# Designing a minibinder against a DUF6968 protein

An exposed β-strand poses a mixed chemical problem. Its backbone needs hydrogen-bond partners in place of water, while the nonpolar side chains around it need a complementary surface. This site on a DUF6968 domain-containing protein from Pseudomonadota presented such a strand, flanked by helical residues and partly polar loops.

Target sequence: MAVGQLNQNWIAQRTLLAMDADGREFALTFGVGAPYETGTGECACAVLLDGLERAPHVLFGVDTWQALQLGVQFAIHMLQGFVAQGGQLLWPQEREPMAISELIPAMLPPLAR

Starting minibinder, 93 residues: MEEIEFKFEDGSTITLKISDDGWQDVKYTKDGSTLEVRAKATELEDMIFVSIEFEGMIYAAFVQKNEEKISSRALQSMFKTVLKKKEEREAEQ

Here is the predicted structure of the unmutated complex.
């Protein structure tokens, strides 16, 4: 009843303040659900993009590992698109601008051989 | 505007136009059942991002041009999953 129902399986999420190119401020929540087997041979992972998309997305991958990775990468991709179109992401408390790179850890260096 | 044909392991095919700006009508047929949906295909570096909209959800898959077999299976699974959902909805009515 009071439950947001189909989002009950979000395993990770973050809420930011967002400001579009017109200066409108809104809450932006992104996240991923637990990856799962679809029953049609592949796996999928739900992606939450509340504030940017009206509906959650379901990303398909060959296994739960890939589906999860693609889900996370897709969320970041959508945030990048929002910023590229003139949007701003802000830390909620400080209201300081946040760079996308602060959401994407740098690649770890290759291990020595 | 580039068109790409995807051949699935079961012999079915889908042709998509690569476009930054447009949803397109796509027909997917499997074993006599037909799915007609809006789809979008966007080129993203060495990948193609394909999404379809069905009943308020967006289902999507990446297709890597140099790893077609794996990516094509995910795309095939996506269309089959949505077709199965369509059939389930129609049976409930």
């Amino acid at each position: 009843m009071a439950v947001g129902q189909l989002n009950q399986n979000w395993i990770a999420q973050r809420t930011l303040l967002a400001m579009d190119a017109d200066g409108r401020e809104f809450a932006l929540t992104f996240g991923v659900g637990a990856p799962y087997e679809t029953g049609t041979g592949e796996c999928a992972c739900a992606v939450l993009l509340d504030g940017l998309e009206r509906a959650p997305h379901v990303l398909f991958g060959v296994d739960t590992w890939q589906a999860l990775q693609l889900g996370v990468q897709f969320a970041i991709h959508m945030l990048q698109g929002f910023v590229a179109q003139g949007g701003q992401l802000l830390w909620p408390q400080e209201r300081e601008p946040m760079a996308i790179s602060e959401l994407i850890p740098a690649m770890l260096p290759p291990l020595a051989r | 505007m580039e068109e790409i044909e995807f051949k699935f392991e079961d012999g079915s095919t889908i042709t998509l136009k690569i476009s930054d700006d447009g949803w397109q009508d796509v027909k997917y047929t499997k074993d006599g059942s037909t799915l007609e949906v809006r789809a979008k295909a966007t080129e993203l570096e060495d990948m193609i991002f394909v999404s379809i909209e069905f009943e308020g959800m967006i289902y999507a898959a990446f297709v890597q041009k140099n790893e077609e077999k794996i990516s094509s299976r995910a795309l095939q699974s996506m269309f089959k999953t949505v077709l199965k959902k369509k059939e389930e909805r129609e049976a409930e009515q």

All structures and binding outcomes here were computed, and none was measured.

In the starting model, binder I58 and A60 paired backbone to backbone with the target strand at V58 and F60. Binder F49 and F62 lay against a patch formed by target L59, L70 and F74. A binder helix covered target F60 and reached the target loop carrying T38, T40 and E42.

Each variant was made from the best design so far, the incumbent, and compared with it. All mutations were in the binder.

## 1. K80L

K80L gave a better predicted binder and was carried forward. Both the lysine and the leucine at this helix position rested on target T40, and nearby binder S77 gained contact with target F60. Leucine may have suited the spot because it can cover a threonine methyl group without bringing a charge to the interface.

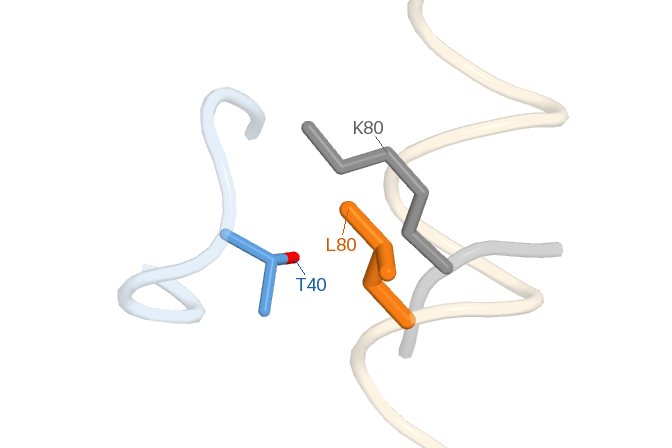
K80L beside target T40, with the old side chain in gray, the new one in orange and the target in blue. Each close-up shows one of several predicted models, with close polar atoms joined by dashes; only those that persist from model to model count as bonds in the text.

## 2. Q76R and M78V

Q76R with M78V left predicted binding about the same, so the incumbent stayed. On the binder helix, Q76 had made no consistent target contact, and arginine only grazed target T40. Valine at 78 kept methionine's contact with target F60.

Binder S77 lost its hydrogen bond to target T38 and its backbone-mediated bonds with target T40. These either mattered little or were offset by something else.

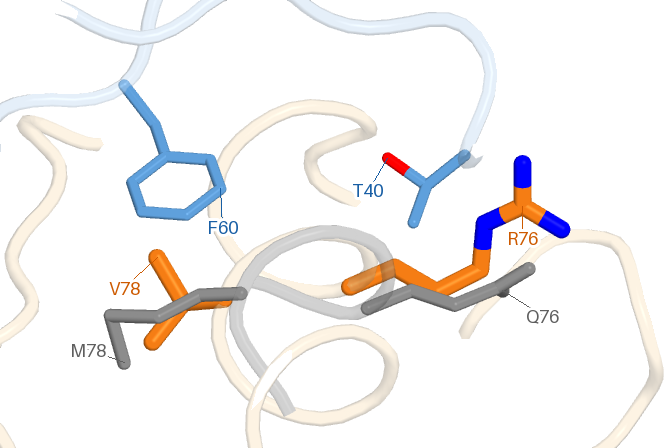
M78V and Q76R with target T40 and F60.

## 3. Y59N

Predicted binding was weaker with Y59N, and tyrosine was retained. From the binder's pairing strand, the tyrosine had spanned target V58 and F60, whereas asparagine reached only F60. Other contacts shifted both ways: binder M57 and A74 gained some, while I58 and S77 lost some. A small polar amide was probably a poor substitute for a broad ring over this nonpolar surface.

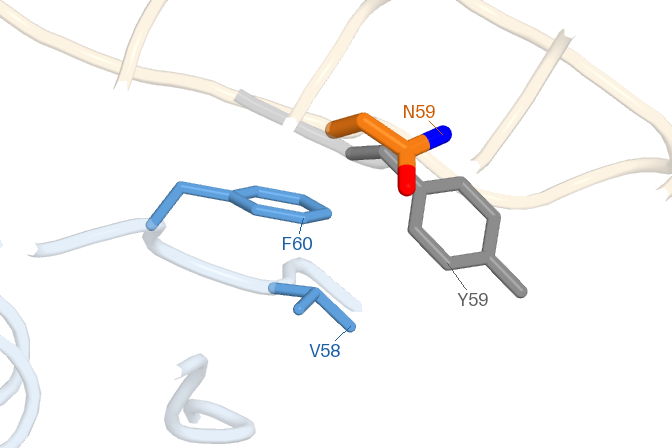
Y59N with target V58 and F60.

## 4. M57V and M78V

The calculation favored M57V with M78V, and both entered the incumbent. On the pairing strand, valine at 57 kept the contact with target P56 and added target L6. On the helix, valine at 78 still met target F60, and binder S77 lost the same hydrogen bonds as in variant 2.

Valine suits β-strands and has less flexibility to lose on binding than methionine, which could explain a benefit at 57. The earlier neutral pair containing M78V also pointed toward 57, but neither mutation was tested alone.

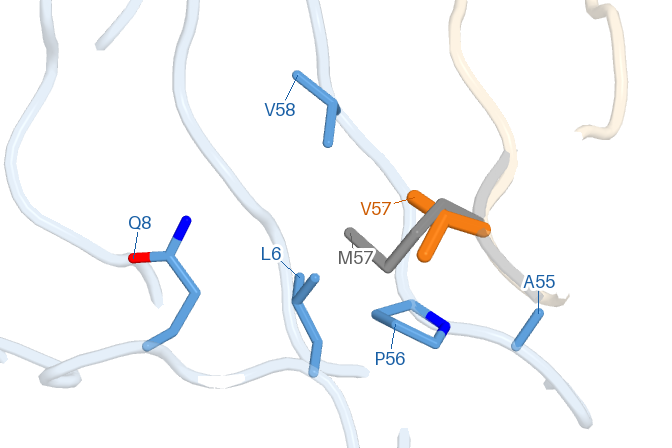
M57V with target L6, Q8, A55, P56 and V58.

## 5. K69L and A74V

K69L and A74V together strengthened predicted binding, and this variant became the incumbent. Helix position 69 had no lasting target contact as either lysine or leucine. At 74, alanine had only brushed target E42 and F60, while valine settled against target F60, G61 and V62. Binder S77 also regained its hydrogen bond to target T38.

Valine's extra methyl groups plausibly filled space beside the target glycine, although this pair alone could not apportion the credit.

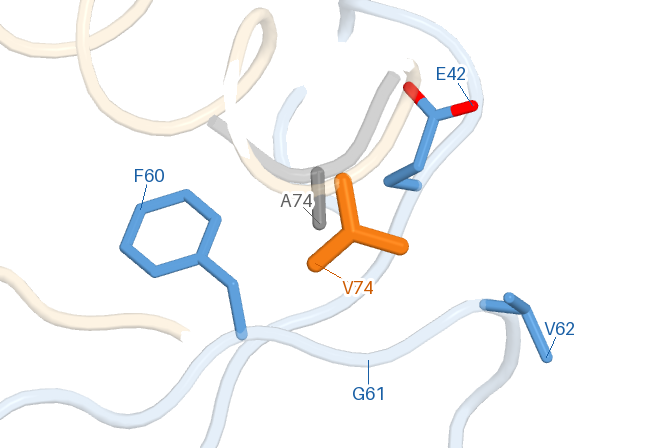
A74V with target E42, F60, G61 and V62.

## 6. A60S and Q76R

Combining A60S with Q76R made no appreciable difference to the prediction, and neither was kept. Binder position 60 hydrogen-bonded to target V58 and F60 through its backbone, which serine could do just as alanine had. Arginine at 76 again only skimmed target T40, so the interface gained little.

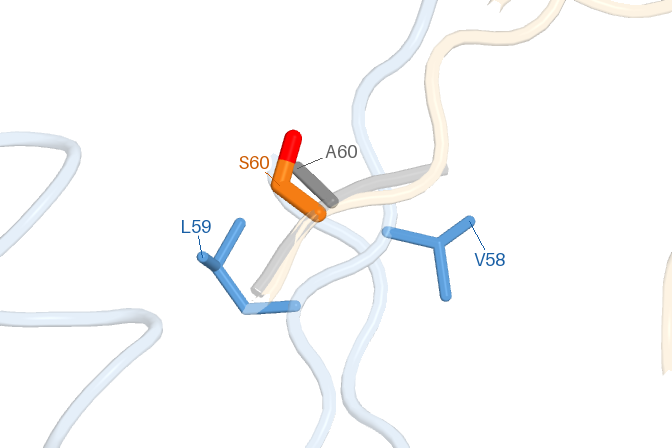
A60S with target V58 and L59.

## 7. I58E and A60I

The variant carrying I58E and A60I was a poorer predicted binder and was dropped. Both strand positions kept their backbone hydrogen bonds. Glutamate at 58 still lay against target H57, but put a negative charge near target E53. Isoleucine at 60 added contacts with target H57, L59 and F74, while binder F49 lost target L59 and binder S77 lost its bond to target T38.

Charge repulsion, crowding by the larger residue at 60, or both could have been responsible.

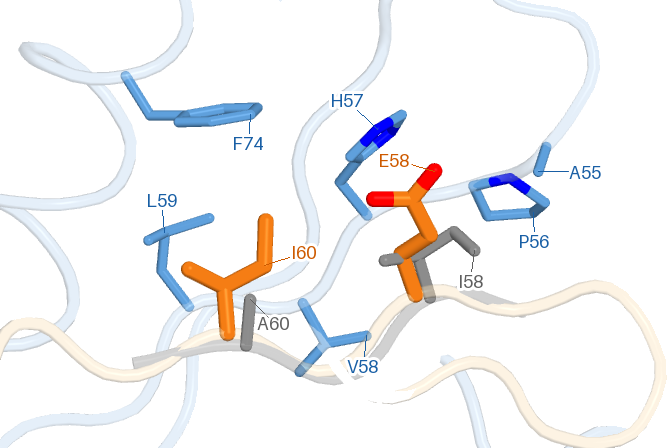
A60I and I58E with target A55, P56, H57, V58, L59 and F74.

## 8. F49L

F49L was neither favored nor disfavored by the calculation, so phenylalanine stayed. From the strand preceding the pairing strand, it had touched target L59 and F74, and leucine kept only F74. A smaller hydrophobic residue apparently sufficed, perhaps because binder F62 also covered target L59.

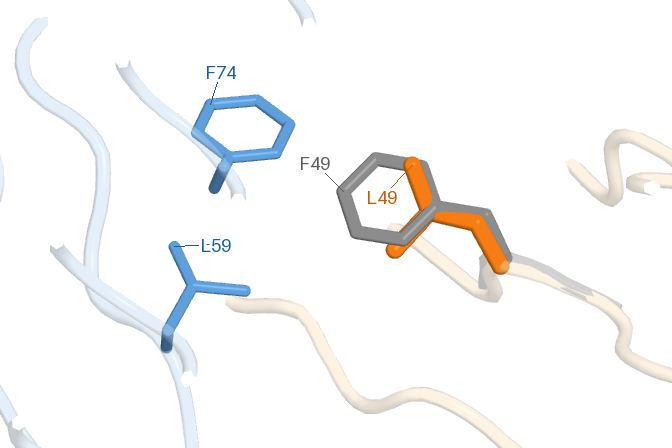
F49L with target L59 and F74.

## 9. G56H and R73K

With G56H and R73K, predicted binding was essentially unchanged, and the incumbent remained. The binder's loop glycine had formed a backbone hydrogen bond with target G4, which histidine exchanged for glancing contact with target A55 and P56. On the helix, lysine at 73 kept both the positive charge and the marginal contact with target E42. The bond to target G4 thus seemed dispensable in this combination.

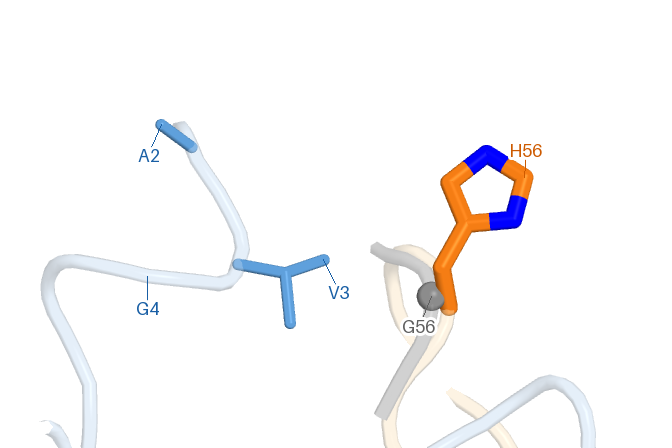
G56H with target A2, V3 and G4.

## 10. D21N

D21N had no clear effect on predicted binding and was not adopted. This binder loop position made no persistent target contact before or after, so removing its charge presumably changed little at the interface.

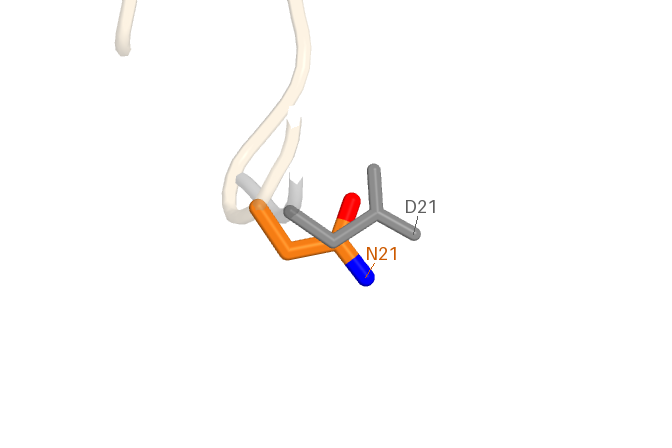
D21N, with no target residue near enough to be drawn.

## 11. A60S and K84R

A60S paired with K84R came out level with the incumbent in the calculation and was set aside. Serine again preserved the strand pairing. On the helix, lysine at 84 had lacked a regular partner, while arginine hydrogen-bonded to the backbone of target T38. That bond brought no evident benefit, possibly because a peripheral polar contact largely replaces bonds to water.

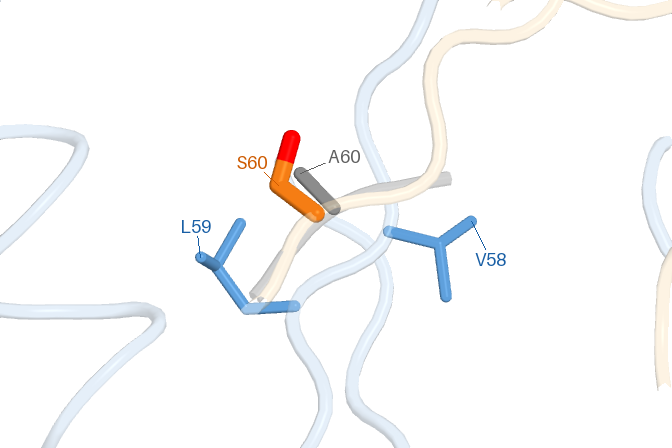
A60S beside target V58 and L59.

## 12. V74A

The reversion V74A weakened predicted binding, so valine stayed. Alanine still touched target F60 and G61 but no longer reached V62, and binder S77 lost its hydrogen bond to target T38.

Because binder L69 remained in place, this variant isolated position 74 and supported valine's part in the gain of variant 5. The larger side chain probably improved the fit directly and may also have helped position the helix. Any contribution from K69L remained unknown.

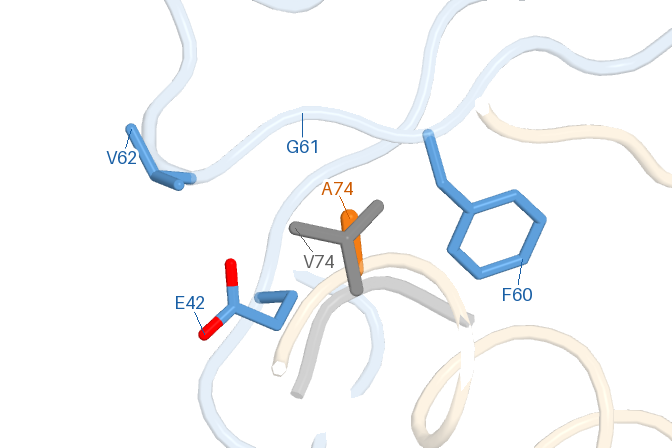
V74A with target E42, F60, G61 and V62.

## 13. A60S

On its own, A60S gave a comparable predicted binder, and alanine was retained. The backbone hydrogen bonds to target V58 and F60 persisted. In agreement with variants 6 and 11, the position appeared to have room for a hydroxyl group but no particular use for one.

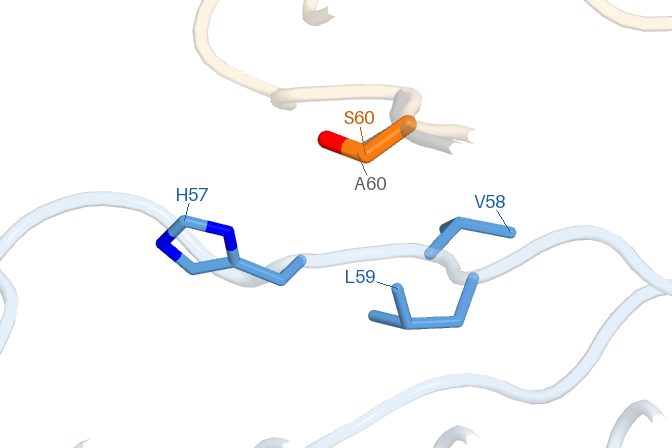
A60S with target H57, V58 and L59.

## 14. N66D and E87L

Predicted binding held steady with N66D and E87L, and neither was carried forward. One added a negative charge to a binder loop, and the other removed one from the helix. Neither position engaged the target consistently in either form, which fitted the neutral result.

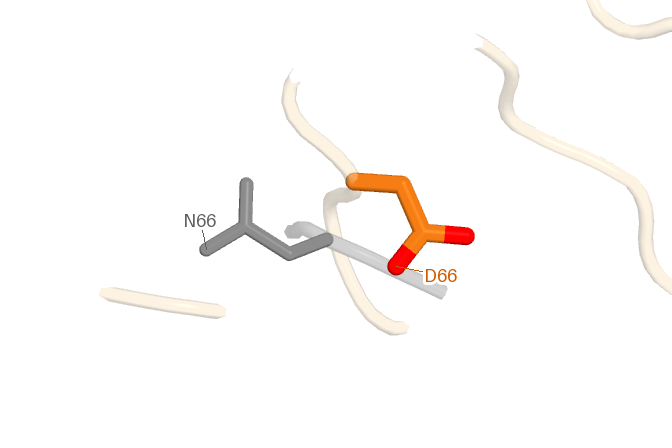
N66D, with no target residue within drawing distance.

## 15. I58M and F62P

I58M with F62P produced a far poorer predicted binder and was rejected. Methionine at 58 kept the backbone bonds to target P56 and V58 and the contact with target H57. Phenylalanine at 62 had bridged target L59 and L70, but proline met only L70. Elsewhere, binder V57 lost target P56, binder F49 gained target L70, and binder S77 traded a hydrogen bond to target T38 for one to E42.

Proline was the likelier cause, since it removed an aromatic ring, lacks a backbone NH and tends to distort strands. Without single mutants, however, a cost from methionine could not be excluded.

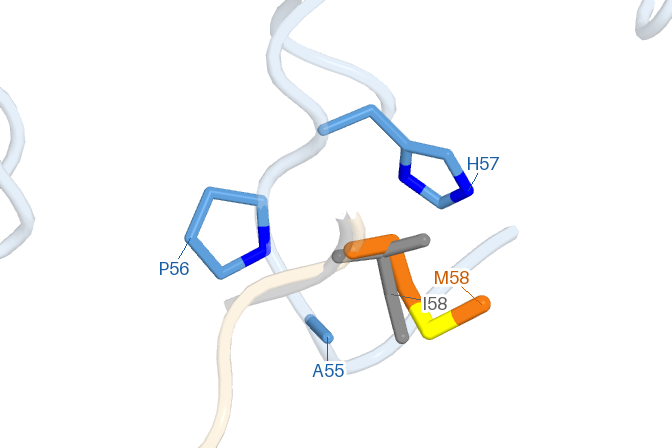
I58M with target A55, P56 and H57.

## 16. L44F and A60V

The calculation disfavored L44F with A60V, leaving the incumbent in place. At strand position 44, phenylalanine made fuller contact with target H77 than leucine had. Valine at 60 kept the backbone pairing and added target L59, but binder F49 lost that same residue and binder V57 lost target P56.

As in variant 7, a β-branched residue at 60 may have displaced its neighbors. Both variants carried a second mutation, though, and F49L had given up target L59 without penalty, so that lost contact alone was an incomplete explanation.

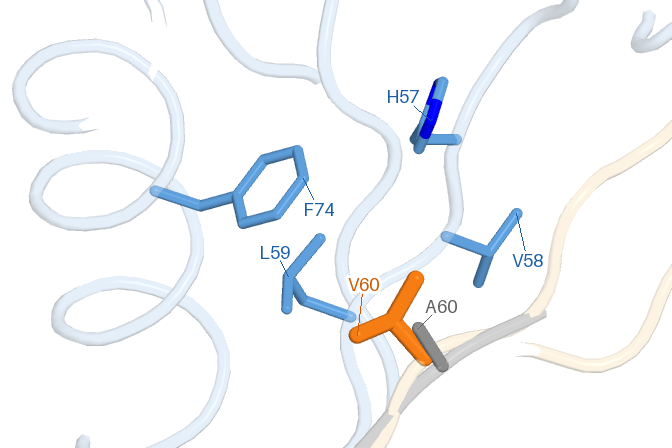
A60V with target H57, V58, L59 and F74.

## What this target wants from a binder

The best design was variant 5, which carried M57V, K69L, A74V, M78V and K80L. It was a far better predicted binder than the starting design, and its interface was modelled with confidence.

Final sequence: MEEIEFKFEDGSTITLKISDDGWQDVKYTKDGSTLEVRAKATELEDMIFVSIEFEGVIYAAFVQKNEELISSRVLQSVFLTVLKKKEEREAEQ

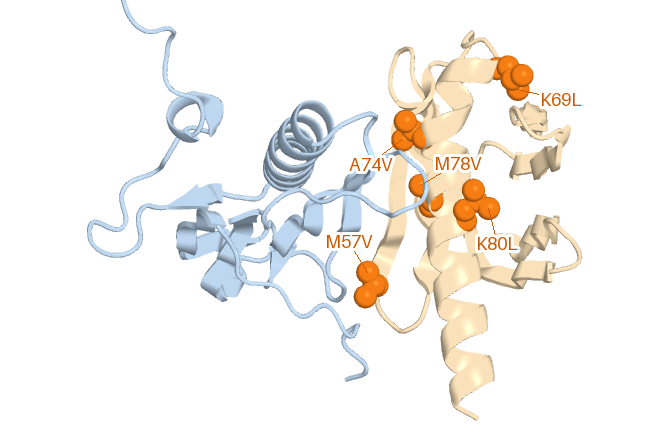
The final complex, with the target in pale blue, the binder in pale orange and the side chains that differ from the start as orange spheres.

The predictions favored a paired strand surrounded by closely fitted nonpolar side chains. Binder I58 and A60 supplied the backbone bonds along target P56, V58 and F60. Around them, the favored design had a compact valine at 57, an aromatic ring at 59 over target V58 and F60, and phenylalanine at 62 against target L59 and L70. Binder position 49 accepted phenylalanine or leucine, and position 60 accepted alanine or serine.

On the binder helix, the clearest predicted preferences were valine over alanine at 74 and leucine over lysine at 80. Binder V78 and T81 helped cover target F60, while binder S77 offered a small polar partner to target T38 and T40. Changing charges away from the interface brought no evident gain.

The calculations argued against a small polar residue at binder position 59. With less certainty, because the evidence came from paired mutations, they also argued against a negative charge at 58, β-branched bulk at 60 and proline at 62.